# Nanobody mutations against an actinomycete aldo/keto reductase

The target is an aldo/keto reductase from Actinomycetes, possibly a single domain of it.

Target sequence: MTVGLELPHVPVPLAPLVLGTMTFGDTADRSTAAAMVDAALDAGITGVDTANGYAGGESERILAELLPGRRERVVLATKAGIPHPDQGEHAPLSGKGLRAALDGSLKRLGTDHVDLFYLHASAVPPVSSQGTATSPS

Starting nanobody: QVQLVESGGGLVQAGGSLRLSCAASRSDVFLKLMGWYRQAPGKQRELVADIESDGGTDYADSVKGRFTIARDNAKNTAYLQMNSLKPEDTAVYYCNALELQYVFRTLWGQGTQVTVSS

The target site spans a helix (G95 to L106), a loop (D112 to D115) and a strand (L116, F117). Numbering is sequential along each chain, not by an antibody scheme. All structures and binding effects here were computed, not measured. The starting nanobody served as the current lead until displaced.

## D58L/L98K/R105L

These mutations changed CDR2 and CDR3 of the starting binder, which had no reliable pose to assign contacts from. Binding was predicted to worsen. The mutant also lacked one, leaving the loss unexplained.

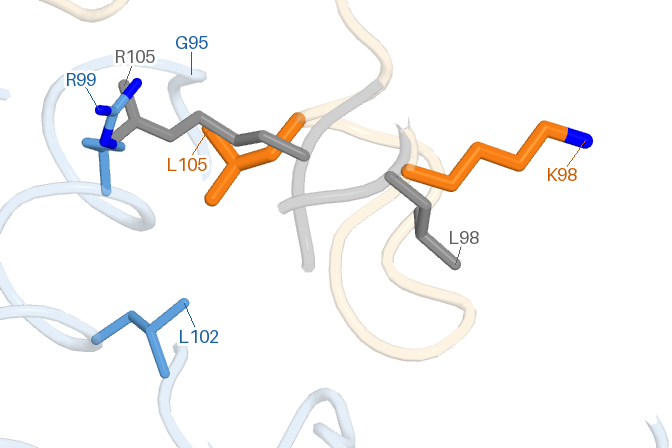
L98K and R105L near target G95, R99 and L102, with the old binder laid onto the new pose (old side chains gray, new orange, target blue). The close-ups each come from a single predicted structure, whose polar contacts are dashed; the discussion ignores those that don't recur across predictions.

## D50E/Y102L

A CDR2 acid was lengthened and a CDR3 ring removed, both without known contacts. When this pair was modeled, the complex was destabilized. Again, no dependable pose showed why.

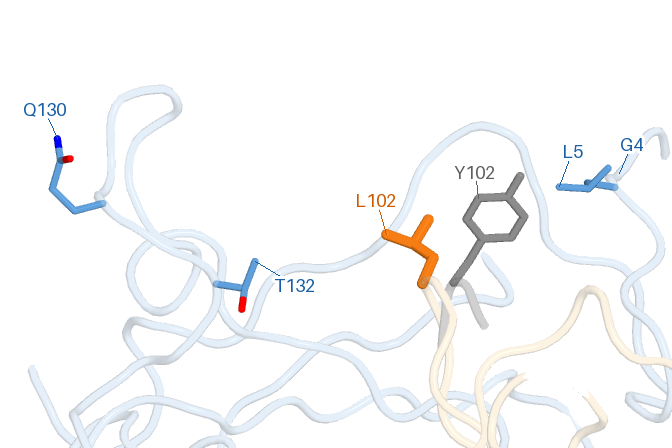
Y102L with target G4, L5, Q130 and T132.

## L98F/Q101Y

Two CDR3 residues, neither reliably placed, became aromatic. The computed call was better, and this became the current lead. Binder F98 packed against target L98, R99 and L102, while binder Y101 made no consistent contact. A ring covering the helix leucines is the likelier contributor, though neither mutation was tested alone.

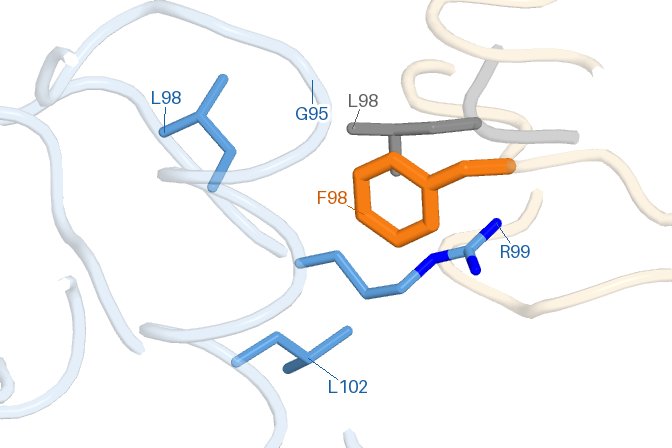
L98F with target G95, L98, R99 and L102.

## F98T/V103H

Binder F98 lay on the helix, and binder V103 grazed target H9. With these mutations, predicted engagement was severely impaired. The pose became uncertain, perhaps because small, polar threonine cannot cover the leucines.

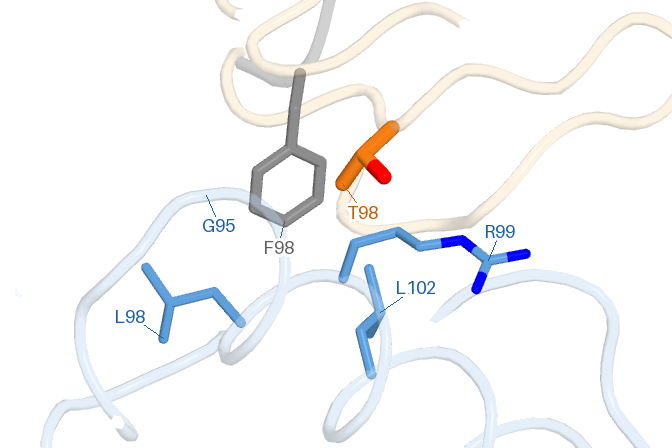
F98T with target G95, L98, R99 and L102.

## F98I/E99D

The binder's helix-packing ring became isoleucine, and its E99, which had no stable contact, was shortened. The predicted binding call was a loss. No reliable pose remained, suggesting that hydrophobicity alone may not replace the ring.

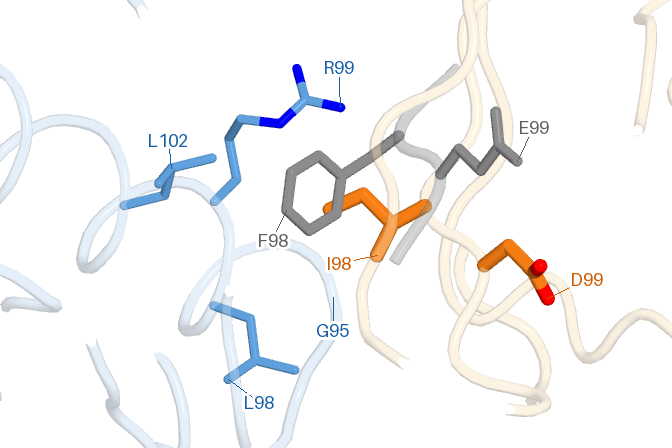
F98I and E99D with target G95, L98, R99 and L102.

## D58Y/F98M

Binder D58 formed a salt bridge with target K96, and binder F98 packed on the helix. Adding these mutations was expected to make binding much weaker. The mutant could not be placed confidently; losing the charge, the ring or both could be responsible.

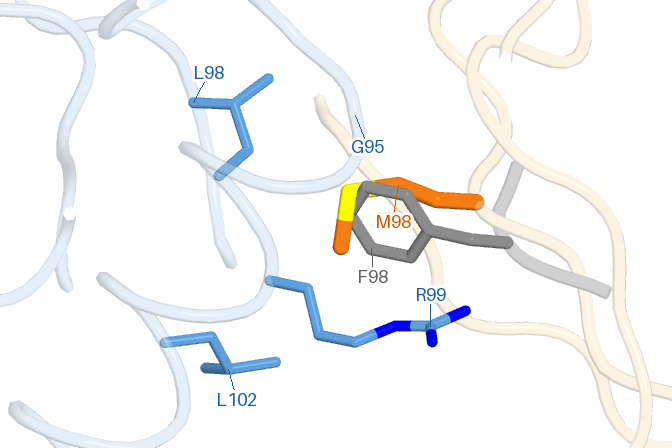
F98M with target G95, L98, R99 and L102.

## D50W/E52W/T106D

Binder D50 paired with target K96, E52 hydrogen-bonded to the target's G95 and K96 backbone, and T106 brushed target R99. Predicted binding worsened sharply. No clear pose emerged, plausibly because bulky tryptophans displaced the acids around the lysine.

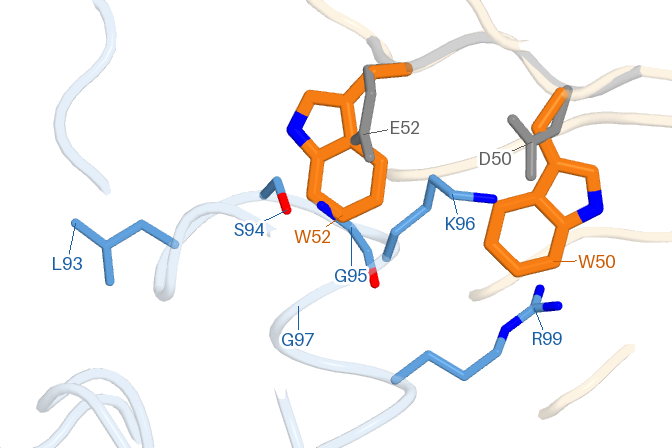
E52W and D50W, laid onto the earlier pose, with target L93 to G97 and R99.

## F98L/Y102P/V103R

In the binder, F98 rested on the helix, Y102 packed against target P8 and V103 skimmed target H9. The modeled complex was destabilized. As in the start, leucine at binder position 98 came without a reliable pose, although the other mutations may have contributed.

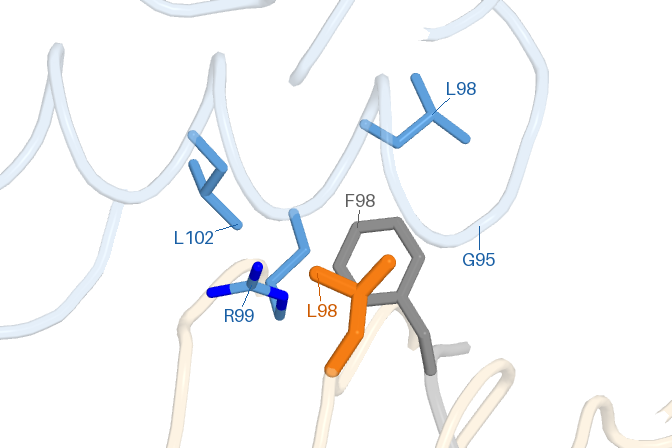
F98L with target G95, L98, R99 and L102.

## L33S/F104Y

Binder L33, in CDR1, packed against target G95 and K96, and F104 against target D115, L116 and F117. The computed call was far worse. The pose was uncertain, perhaps because both mutations put hydroxyls where nonpolar side chains had packed.

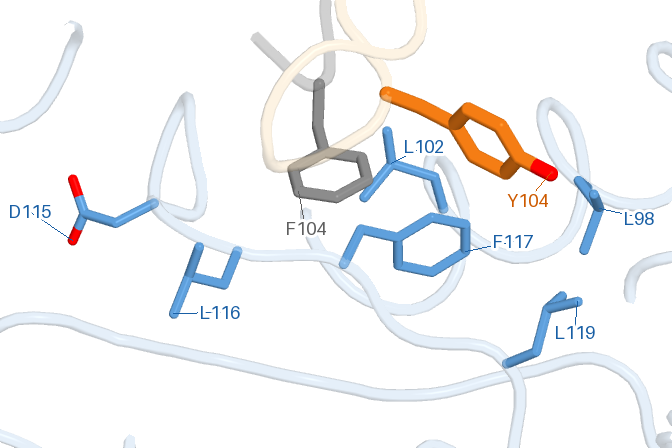
F104Y, laid onto the earlier pose, with target L98, L102, D115, L116, F117 and L119.

## L100I/Y102P

Binder L100 touched target L98 and F117, and binder Y102 touched target P8. With this pair, predicted engagement was enhanced, making it the current lead. Neither new residue held a steady contact, the pose shifted, and binder K32 lost its hydrogen bond to the target's L93 backbone. The contacts do not explain the gain; proline and branched isoleucine may have restrained CDR3.

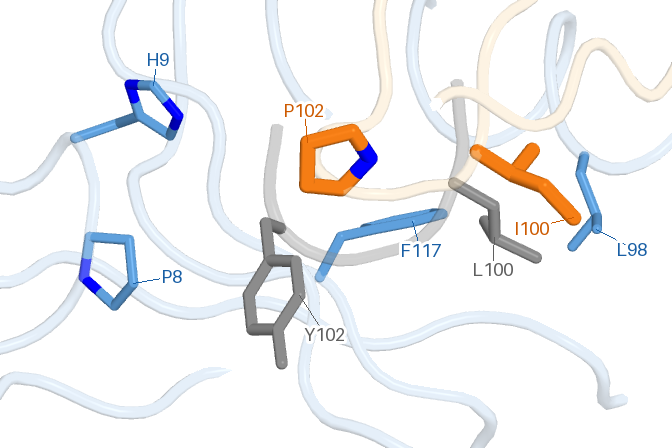
Y102P and L100I with target P8, H9, L98 and F117.

## K32L/V103R

Binder K32 lay against target S94 and G95, while V103 now had no consistent partner. The predicted binding call was a large loss. Without a trustworthy pose, neither mutation could be singled out.

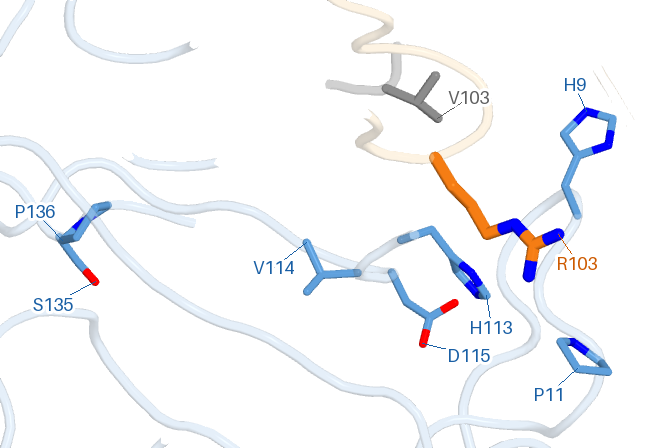
V103R with target H9, P11, H113, V114, D115, S135 and P136.

## E52V/F98M/F104Y

Binder E52 bonded to the target's G95 and K96 backbone, F98 covered the helix and F104 met target F117. These mutations were expected to weaken binding greatly. The mutant had no settled pose, possibly because it disturbed polar and aromatic contacts together.

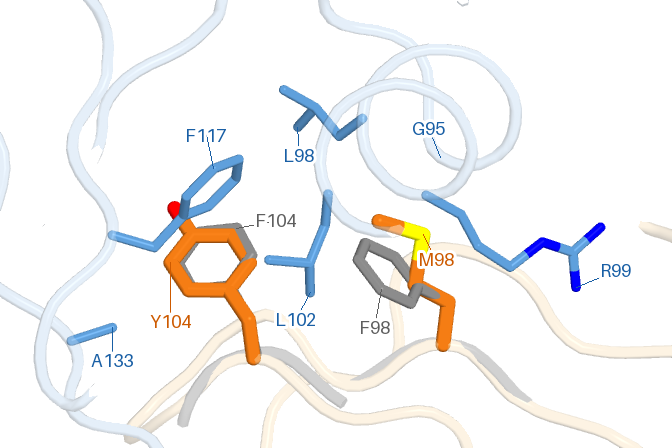
F104Y and F98M, laid onto the earlier pose, with target G95, L98, R99, L102, F117 and A133.

## D50N/D58A

Both binder aspartates formed salt bridges with target K96. Predicted binding worsened greatly, and the pose became unreliable. With only these acids changed, this was the clearest hint that the lysine needs negative partners, though their separate contributions remained unknown.

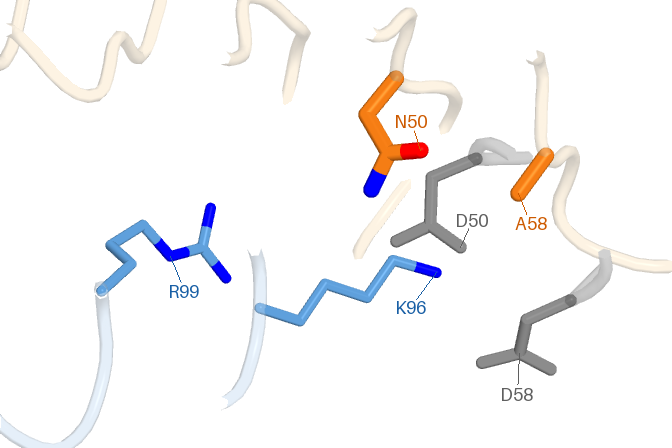
D50N and D58A with target K96 and R99.

## E99Q/V103K

Neither binder E99 nor V103 touched the target consistently. The modeled complex was strongly destabilized, with no dependable pose. Lost contacts do not account for this, but every replacement of binder V103 so far had accompanied a loss, so valine may support the loop's shape.

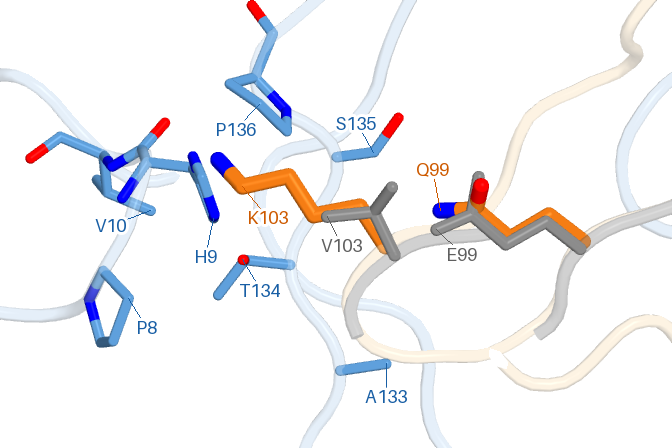
V103K and E99Q, laid onto the earlier pose, with target P8 to V10 and A133 to P136.

## D50S/N96L/V103A

Binder D50 paired with target K96, N96 hydrogen-bonded to target R99, and V103 had no stable contact. The computed call was far worse. No convincing pose remained, perhaps because serine lacks the charge and leucine cannot make the side-chain hydrogen bond.

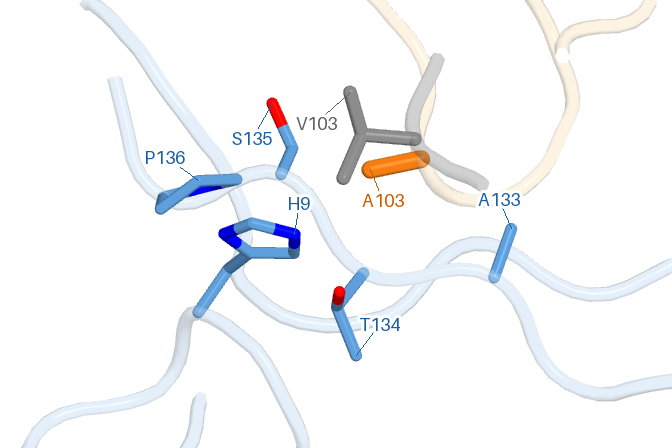
V103A, laid onto the earlier pose, with target H9 and A133 to P136.

## N96S/E99Q/T106I

Binder N96 bonded to target R99, T106 only grazed that arginine, and E99 had no steady partner. Predicted engagement was greatly enhanced, and this became the current lead. Binder S96 kept the hydrogen bond, Q99 still lacked a steady contact, and I106 packed against target R99, L102 and D103.

The pose shifted: binder Y37, V103 and F104 gained contacts with target R99, H113 and L102, respectively. Binder K32 left target S94 and G95, and binder L33 left G95. Isoleucine's larger nonpolar surface plausibly helped, but no mutant isolated it.

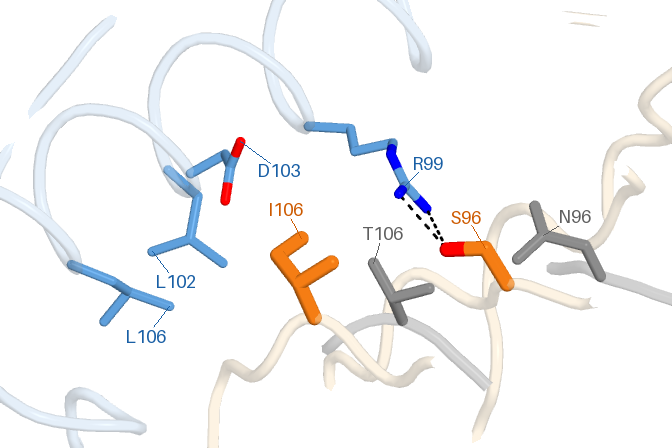
T106I and N96S with target R99, L102, D103 and L106.

## The resulting design

That mutant was the best overall, with a confident modeled interface and far better predicted binding than the start. It carried N96S/L98F/E99Q/L100I/Q101Y/Y102P/T106I.

Final sequence: QVQLVESGGGLVQAGGSLRLSCAASRSDVFLKLMGWYRQAPGKQRELVADIESDGGTDYADSVKGRFTIARDNAKNTAYLQMNSLKPEDTAVYYCSAFQIYPVFRILWGQGTQVTVSS

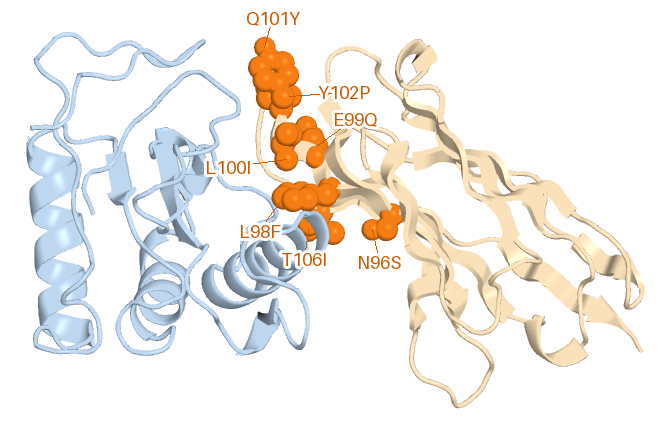
The final complex, with the target pale blue, the binder pale orange and side chains differing from the start as orange spheres.

## What this target wants

The predictions favor nonpolar cover for the helix: phenylalanine at binder 98 against target L98, R99 and L102, and isoleucine at binder 106 against target R99, L102 and D103. They also favor binder D50 and D58 as acidic partners for target K96, with binder L33 packing alongside. Target R99 suits a small hydrogen-bonding partner such as binder S96, supported by framework Y37.

At the loop and strand, the favored arrangement has binder F104 packing across target L102 and V114 to F117, with a backbone-to-backbone hydrogen bond to V114. Binder V103 rests on target H113, and binder R105 forms a salt bridge with target D112.

The predictions argue against neutralizing the binder's two aspartates, using nonaromatic residues at its position 98, replacing its V103 or putting tyrosine at its position 104. Every mutant combined changes, so these single-position preferences remain inferences: Y102P and E99Q each appeared in both a predicted loss and a predicted gain.